# A helical minibinder on the loops of cyclophilin cyp6

Let us begin with a phenylalanine. It sat in a loop of our target, the cyclophilin-type domain of the peptidyl-prolyl isomerase cyp6 from Schizosaccharomyces pombe, with a lysine-rich stretch on one side and a run of acids and arginines on the other. Across this surface lay a 72-residue minibinder with two helices. Every structure and binding effect I describe was inferred by computation, and none was observed.

Here is the target: MSVLIETTVGDLVIDLFVKEAPKTCENFLKLCKLKYYNFCPFYNIQHNYTCQTGDPLGPTGDGGRCVWNVLNKGTRFFKAEFNPSLVHNKMGLVSMSTATISSRDDKLLVCGSQFIITLSDNLEGLDERYPIYGQVAEGFDTLLKINDAICDEEGQPYRDIRIKHTII

And here is the starting binder: WEEVTRELVLRVLLERAQGIRMRFAIRRERARERFRKSKGGSKKEEEELLKLIDEDQEESMRDRKEAVKEAL

Co-folded model of the target and the binder:
Amino acid sequence: MSVLIETTVGDLVIDLFVKEAPKTCENFLKLCKLKYYNFCPFYNIQHNYTCQTGDPLGPTGDGGRCVWNVLNKGTRFFKAEFNPSLVHNKMGLVSMSTATISSRDDKLLVCGSQFIITLSDNLEGLDERYPIYGQVAEGFDTLLKINDAICDEEGQPYRDIRIKHTII
Amino acid sequence: WEEVTRELVLRVLLERAQGIRMRFAIRRERARERFRKSKGGSKKEEEELLKLIDEDQEESMRDRKEAVKEAL
Repeated sequence: MSVLIETTVGDLVIDLFVKEAPKTCENFLKLCKLKYYNFCPFYNIQHNYTCQTGDPLGPTGDGGRCVWNVLNKGTRFFKAEFNPSLVHNKMGLVSMSTATISSRDDKLLVCGSQFIITLSDNLEGLDERYPIYGQVAEGFDTLLKINDAICDEEGQPYRDIRIKHTII
Repeated sequence: WEEVTRELVLRVLLERAQGIRMRFAIRRERARERFRKSKGGSKKEEEELLKLIDEDQEESMRDRKEAVKEAL
């Protein structure tokens, strides 16, 4: 199962790990079908590390709803879905961005709509923090353009880089 | 997939107008702040960046309008 993400700097084809991350892939695919990601900026671009997108309210990273919330079938977030066989060992891995919520004495990692893409190999510090659910199969030239974007000190590119369309 | 209806797609697309406006307002403010704090920055360079930001916003709004028409 693959998704084409057309961006203002080129295309990305993402292959989804539907067996390893079935709920995360369902969330992503349905949000794509809903056009939820249309016009979402890339932000928090950190050279040779990661870039981030999927916040429809802008570059603050405070926005985004999981699909079950958009469909009025659940809360804003769903529980982060980790598979220990998937590790951040190469450029082009696609992971959900996570938030932490406190429930009684526990901290729980949760996901909405925001995701990151790795811009270099061997980022093991991301393991167990950001659940992997896919990889870039085509469009590494697009990833390199994102990696090389001229950004302010907060990782926001001076020229807008955004998702134009998502196609399943 | 059946729960992803045309009406819901249209609602998502229509609600994006405010998000696009807010996002580009933030970008313009950050651009102004850069040149306010910048050593050697010029008013002409600031005006050029702000113009490019305005063009990016207009493109995003046109793309949204076209996506709404397509969903209808």

That phenylalanine was the target's F39. A script chose the edits, and each mutant was compared with the parent sequence, meaning the best design up to that point.

## The first helix and its neighbors

The first mutant combined R27K, R30P, R34K and E59F. Binder R27 had hydrogen-bonded to the backbone of target P157 and Y158 and paired with D160. Binder R30, R34 and E59 had engaged target E154, Y158 and R162, respectively. The predicted effect was strongly negative. No reliable binding arrangement emerged. A proline inside a helix was a plausible culprit, though these edits could not be separated.

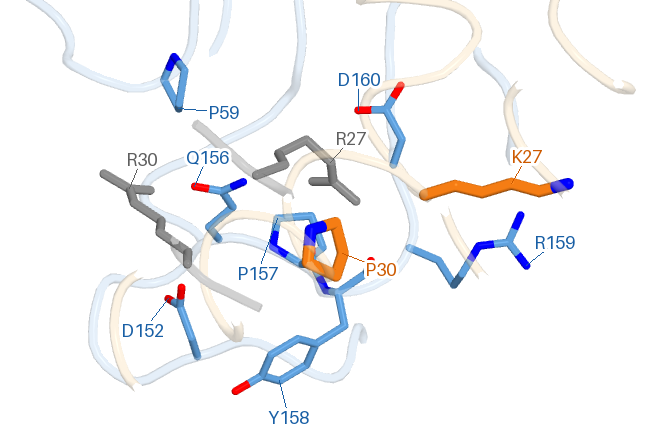
R27K and R30P on the parent's pose near target Q156 to D160, with old side chains gray, new ones orange and target residues blue. In every panel, a dashed line is a polar contact in that particular model; a bond that most other predictions lack is treated as absent in the text.

Next came W1M, V9S, F24L and R30W. Binder W1 had rested against target L29, K30, K33 and I168, and binder V9 against target L34 and K35. Binder F24 had touched target D160, while binder R30 paired with target E154. This set was predicted to destabilize the complex severely. The binder could not be placed with confidence, so contacts offered no explanation.

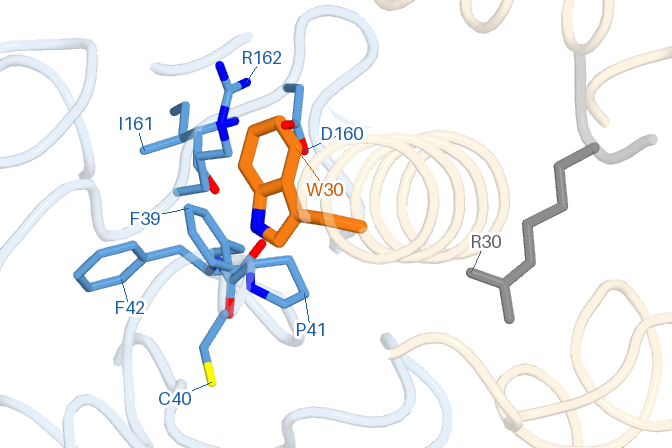
R30W on the parent's pose, with target F39 to F42 and D160 to R162.

L52Q changed a leucine in the second helix that had leaned on target R159. It was expected to hurt badly. Again there was no trustworthy pose, and why one edit should do so much remained unclear.

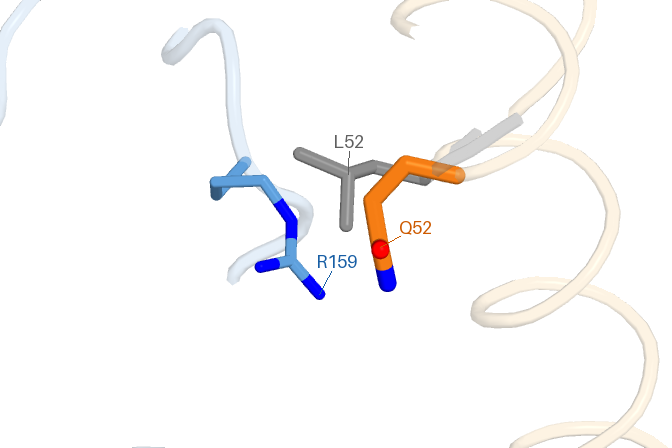
L52Q on the parent's pose, beside target R159.

Then we had V4A, I20V, R23N and A67V. Binder V4 had touched target K33 and L34, binder I20 had lain against target F39, and binder A67 had grazed that ring. Binder R23 had bonded to the backbone of target F39, covered P41, G58 and P59, and paired with D160. The predicted effect was sharply negative. The model found no convincing placement, perhaps because asparagine lacked the reach and charge to link those loops, although the other edits may have contributed.

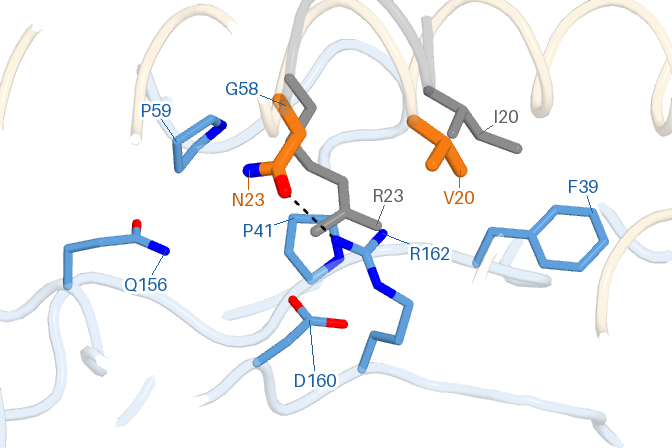
R23N and I20V, with target F39, P41, P59, D160 and R162.

## The flanks at target Y36 and R159

R16P replaced a binder arginine that had hydrogen-bonded to the backbone of target Y36 and lain against Y36, F39 and P56. It was predicted to destabilize the complex. The proline only brushed target F39, P56 and L57. Losing the hydrogen bond probably mattered, and proline may also have strained the helix.

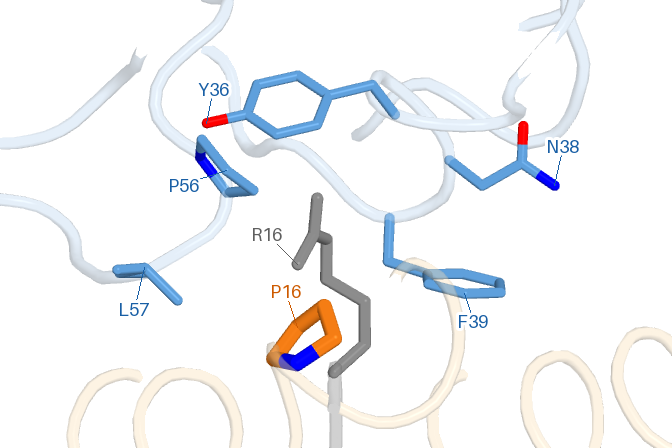
R16P among target Y36, N38, F39, P56 and L57.

The following mutant carried L13Q, I26V, L49V and L52N. Binder L13 had contacted target K35 and F39, while the other residues had contacted target P59, Y158 and R159, in that order. Together the edits were expected to hurt. Binder Q13 hydrogen-bonded to target N38 and the K35 backbone, and binder N52 stayed against target R159, but both valines largely fell away from the target. The new polar bonds apparently did not repay the lost nonpolar contact.

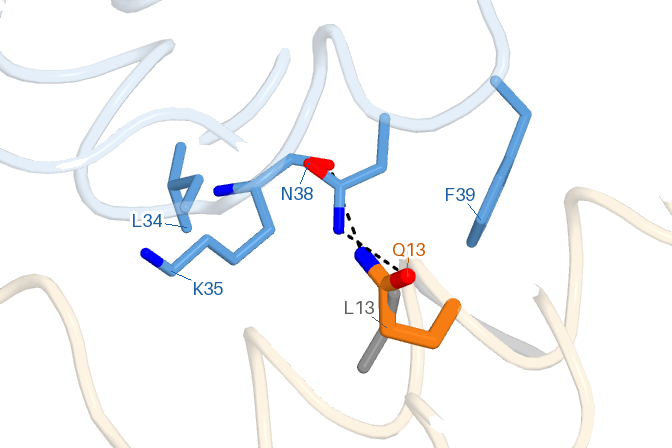
L13Q beside target L34, K35, N38 and F39.

Now consider L13Y, R16I, R30N and A67V. Binder L13, R16 and A67 had all been near target F39, with R16 also bonded to the target's Y36 backbone, and binder R30 had paired with target E154. The predicted effect was heavily negative. No dependable pose remained. Isoleucine could not supply arginine's side-chain hydrogen bond, which was one possible cause among several.

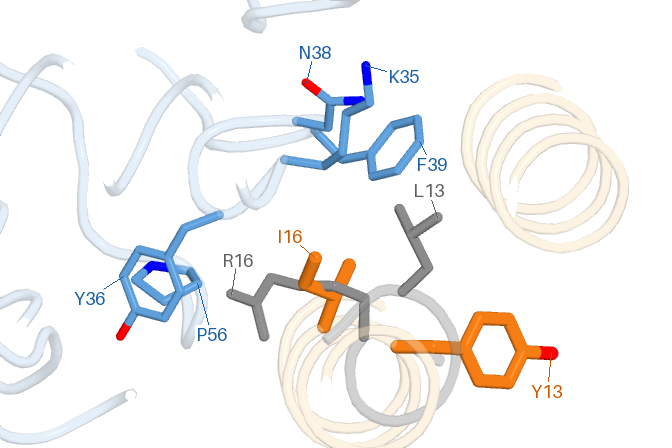
R16I and L13Y, with target K35, Y36, N38, F39 and P56.

L52W put a large ring in place of the binder leucine against target R159. The predicted effect was about neutral. Tryptophan kept that contact, and binder E55 gained a salt bridge to the same arginine, while backbone hydrogen bonds were lost elsewhere. This position evidently had room for bulk, with no clear reward for it.

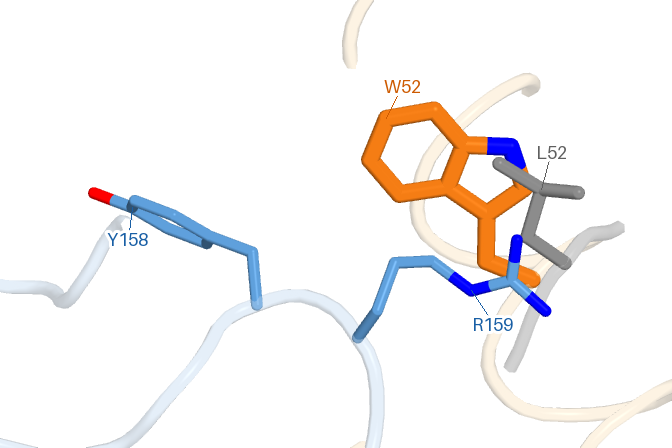
L52W next to target Y158 and R159.

L13W, R16K, D56Y and A67F came together. Binder L13, R16 and A67 had bordered target F39, while binder D56 had formed a salt bridge with target R159 and bonded to the backbone of D160. The mutant was predicted to destabilize the complex greatly. The pose shifted, and binder W13 and K16 had no lasting contact. Binder Y56 lay against target Y158 and R159, and binder F67 against target F39. Ring contacts seemed a poor exchange for the polar anchors.

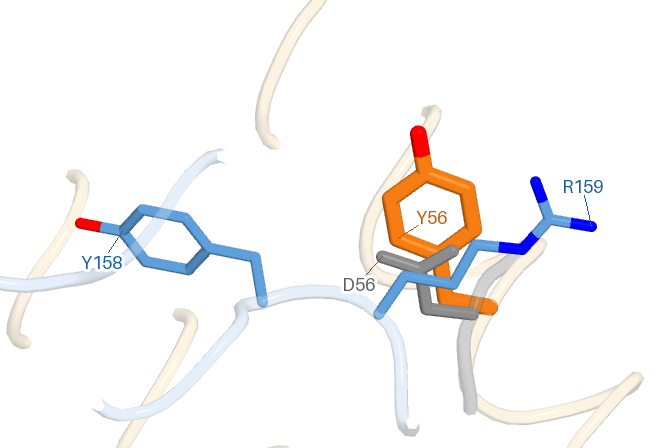
D56Y near target Y158 and R159, with the parent overlaid on the mutant's pose.

D56S altered only that binder aspartate, the partner of target R159 and D160. It was expected to hurt a great deal. Serine kept the backbone hydrogen bond and still touched target R159, but the salt bridge was gone, and distant binder W1 lost part of its contact. The likeliest reading was that the negative charge mattered here.

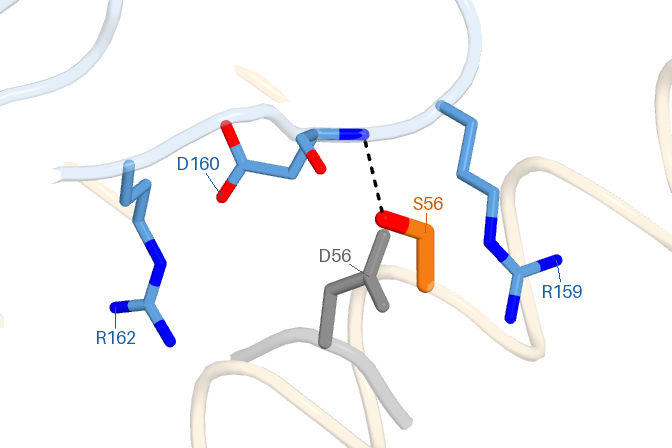
D56S with target R159, D160 and R162.

## The second helix and the binder's ends

S60V changed a binder serine that had sat against target R162. The predicted effect was positive. Valine kept that contact and also reached target F39, while binder R16 left the ring and gained a bond to the target's N38 backbone. A small nonpolar branch probably fitted better than a hydroxyl between the ring and the arginine's hydrocarbon stem. This mutant became the parent sequence.

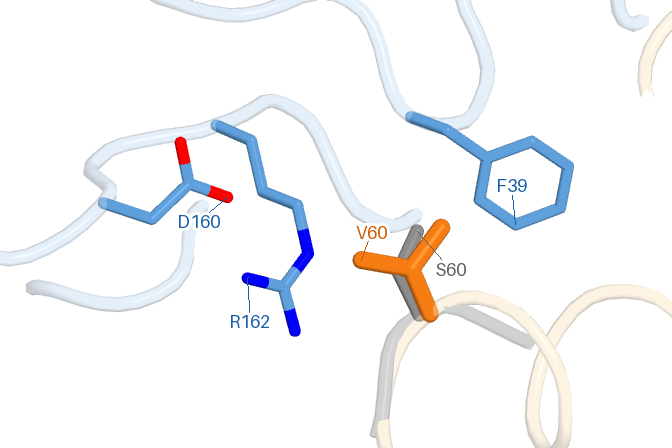
S60V with target F39, D160 and R162.

Onto it went W1L, M22K, R64W and A67D. Binder W1 had occupied the patch of target L29, K30, K33 and I168, and binder M22 had lacked a steady partner. Binder R64 had rested on target F39, which binder A67 had only skimmed. The combination was predicted to stabilize the complex.

Binder L1 held the same patch, and binder K22 grazed target L57. Binder W64 and D67 both lay against target F39, with D67 also hydrogen-bonding to target N38 and H165. An aromatic neighbor for the ring and new polar bonds beside it could explain the gain, but no edit was isolated. All four were carried forward in the new parent sequence.

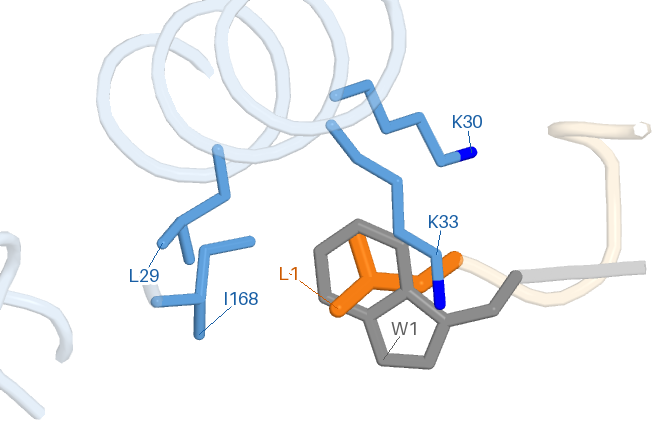
W1L against target L29, K30, K33 and I168.

## The charged edge around target D160

The next mutant had E15K, R30Y, L52F and D56S. Binder E15 had been loosely near target R65, and binder R30 now rested on target P59. Binder L52 and D56 had both engaged target R159. These edits were expected to hurt. Binder K15 brought a positive charge close to target R65, both new rings made only faint contact, and binder S56 again lacked the salt bridge. Poorer charge matching was a reasonable explanation, consistent with D56S alone.

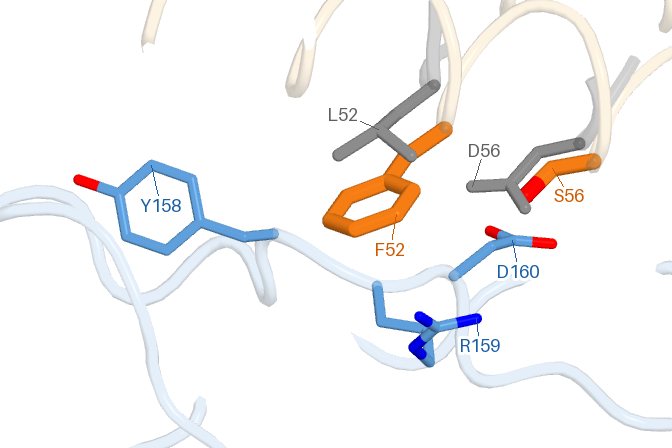
D56S and L52F beside target Y158, R159 and D160.

Then came R16V, K22W, R23H and E59W. Binder R16 had bonded to the backbone of target Y36 and N38, and binder K22 had brushed target L57. Binder R23 had linked the target's F39 backbone to D160, while binder E59 paired with target R162. The predicted effect was negative. Binder H23 touched target P41 and P59 and bonded to R162, but the valine and tryptophans made little or no contact. The lost backbone bonds and salt bridges probably shared the blame.

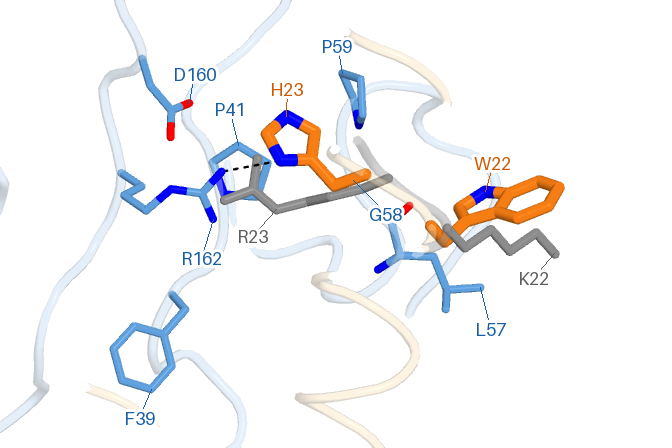
R23H and K22W, with target F39, P41, L57, P59, D160 and R162.

R27K was then tried alone. The binder arginine had touched target Q156, bonded to the Y158 backbone and paired with D160. The edit was expected neither to help nor to hurt. Lysine kept only the salt bridge, suggesting that charge was enough in this parent, and that the first mutant's trouble may have come from its other edits.

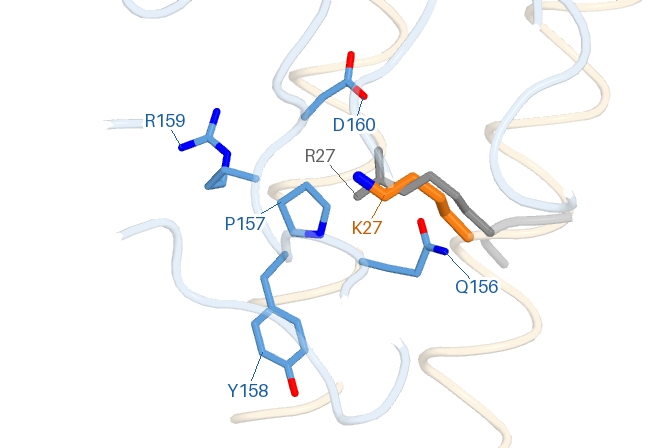
R27K along target Q156 to D160.

Another mutant combined E3D, L8E, R34Q and L52H. Binder E3 had paired with target K30 and K73, and binder L8 had skimmed target L34 and L71. Binder R34 had paired with target D152 and E153, and binder L52 had leaned on target R159. The predicted stability was essentially unchanged. Binder D3 paired with target K33 instead, and binder E8 touched target L71. Binder Q34 bonded to target Y158, and binder H52 stayed against target R159. Replacement contacts may have offset the losses, and the parent sequence was retained.

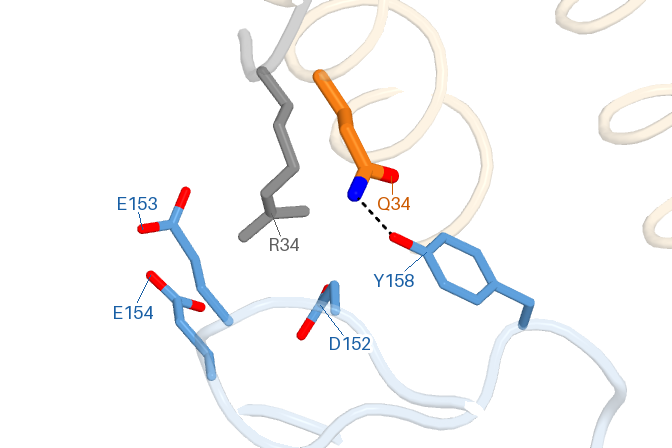
R34Q near target D152, E153, E154 and Y158.

## The whole interface

The best design carried W1L, M22K, S60V, R64W and A67D. It was predicted to bind better than the start, with a confidently modelled interface.

Its sequence was: LEEVTRELVLRVLLERAQGIRKRFAIRRERARERFRKSKGGSKKEEEELLKLIDEDQEEVMRDWKEDVKEAL

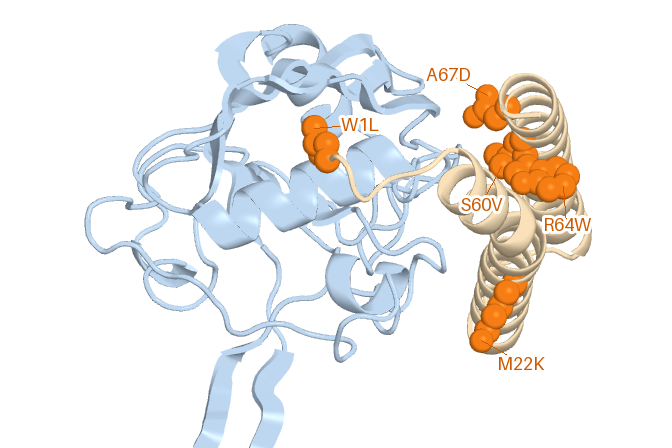
The final complex, with the target pale blue, the binder pale orange and the side chains changed from the start as orange spheres.

So what did this target want? The predictions favored nonpolar cover for target F39, supplied by binder I20, V60 and W64, with the clearest evidence for valine at 60. Beside the ring, binder D67 offered hydrogen bonds to target N38 and H165, although its benefit was seen only within a group of edits.

They also favored an acid at binder 56 for target R159, and arginine at binder 16 to reach the target's backbone. Binder R23 and either arginine or lysine at 27 matched target D160, while binder E59 and D63 faced target R162. Binder 52 accepted tryptophan, and histidine in combination, so several kinds of side chain could lie along target R159.

The predictions argued against serine at binder 56, proline at 16 and glutamine at 52. Every mutant that replaced binder L13 or R23 also fared worse, though always with other edits present, so the cautious choice was to keep both.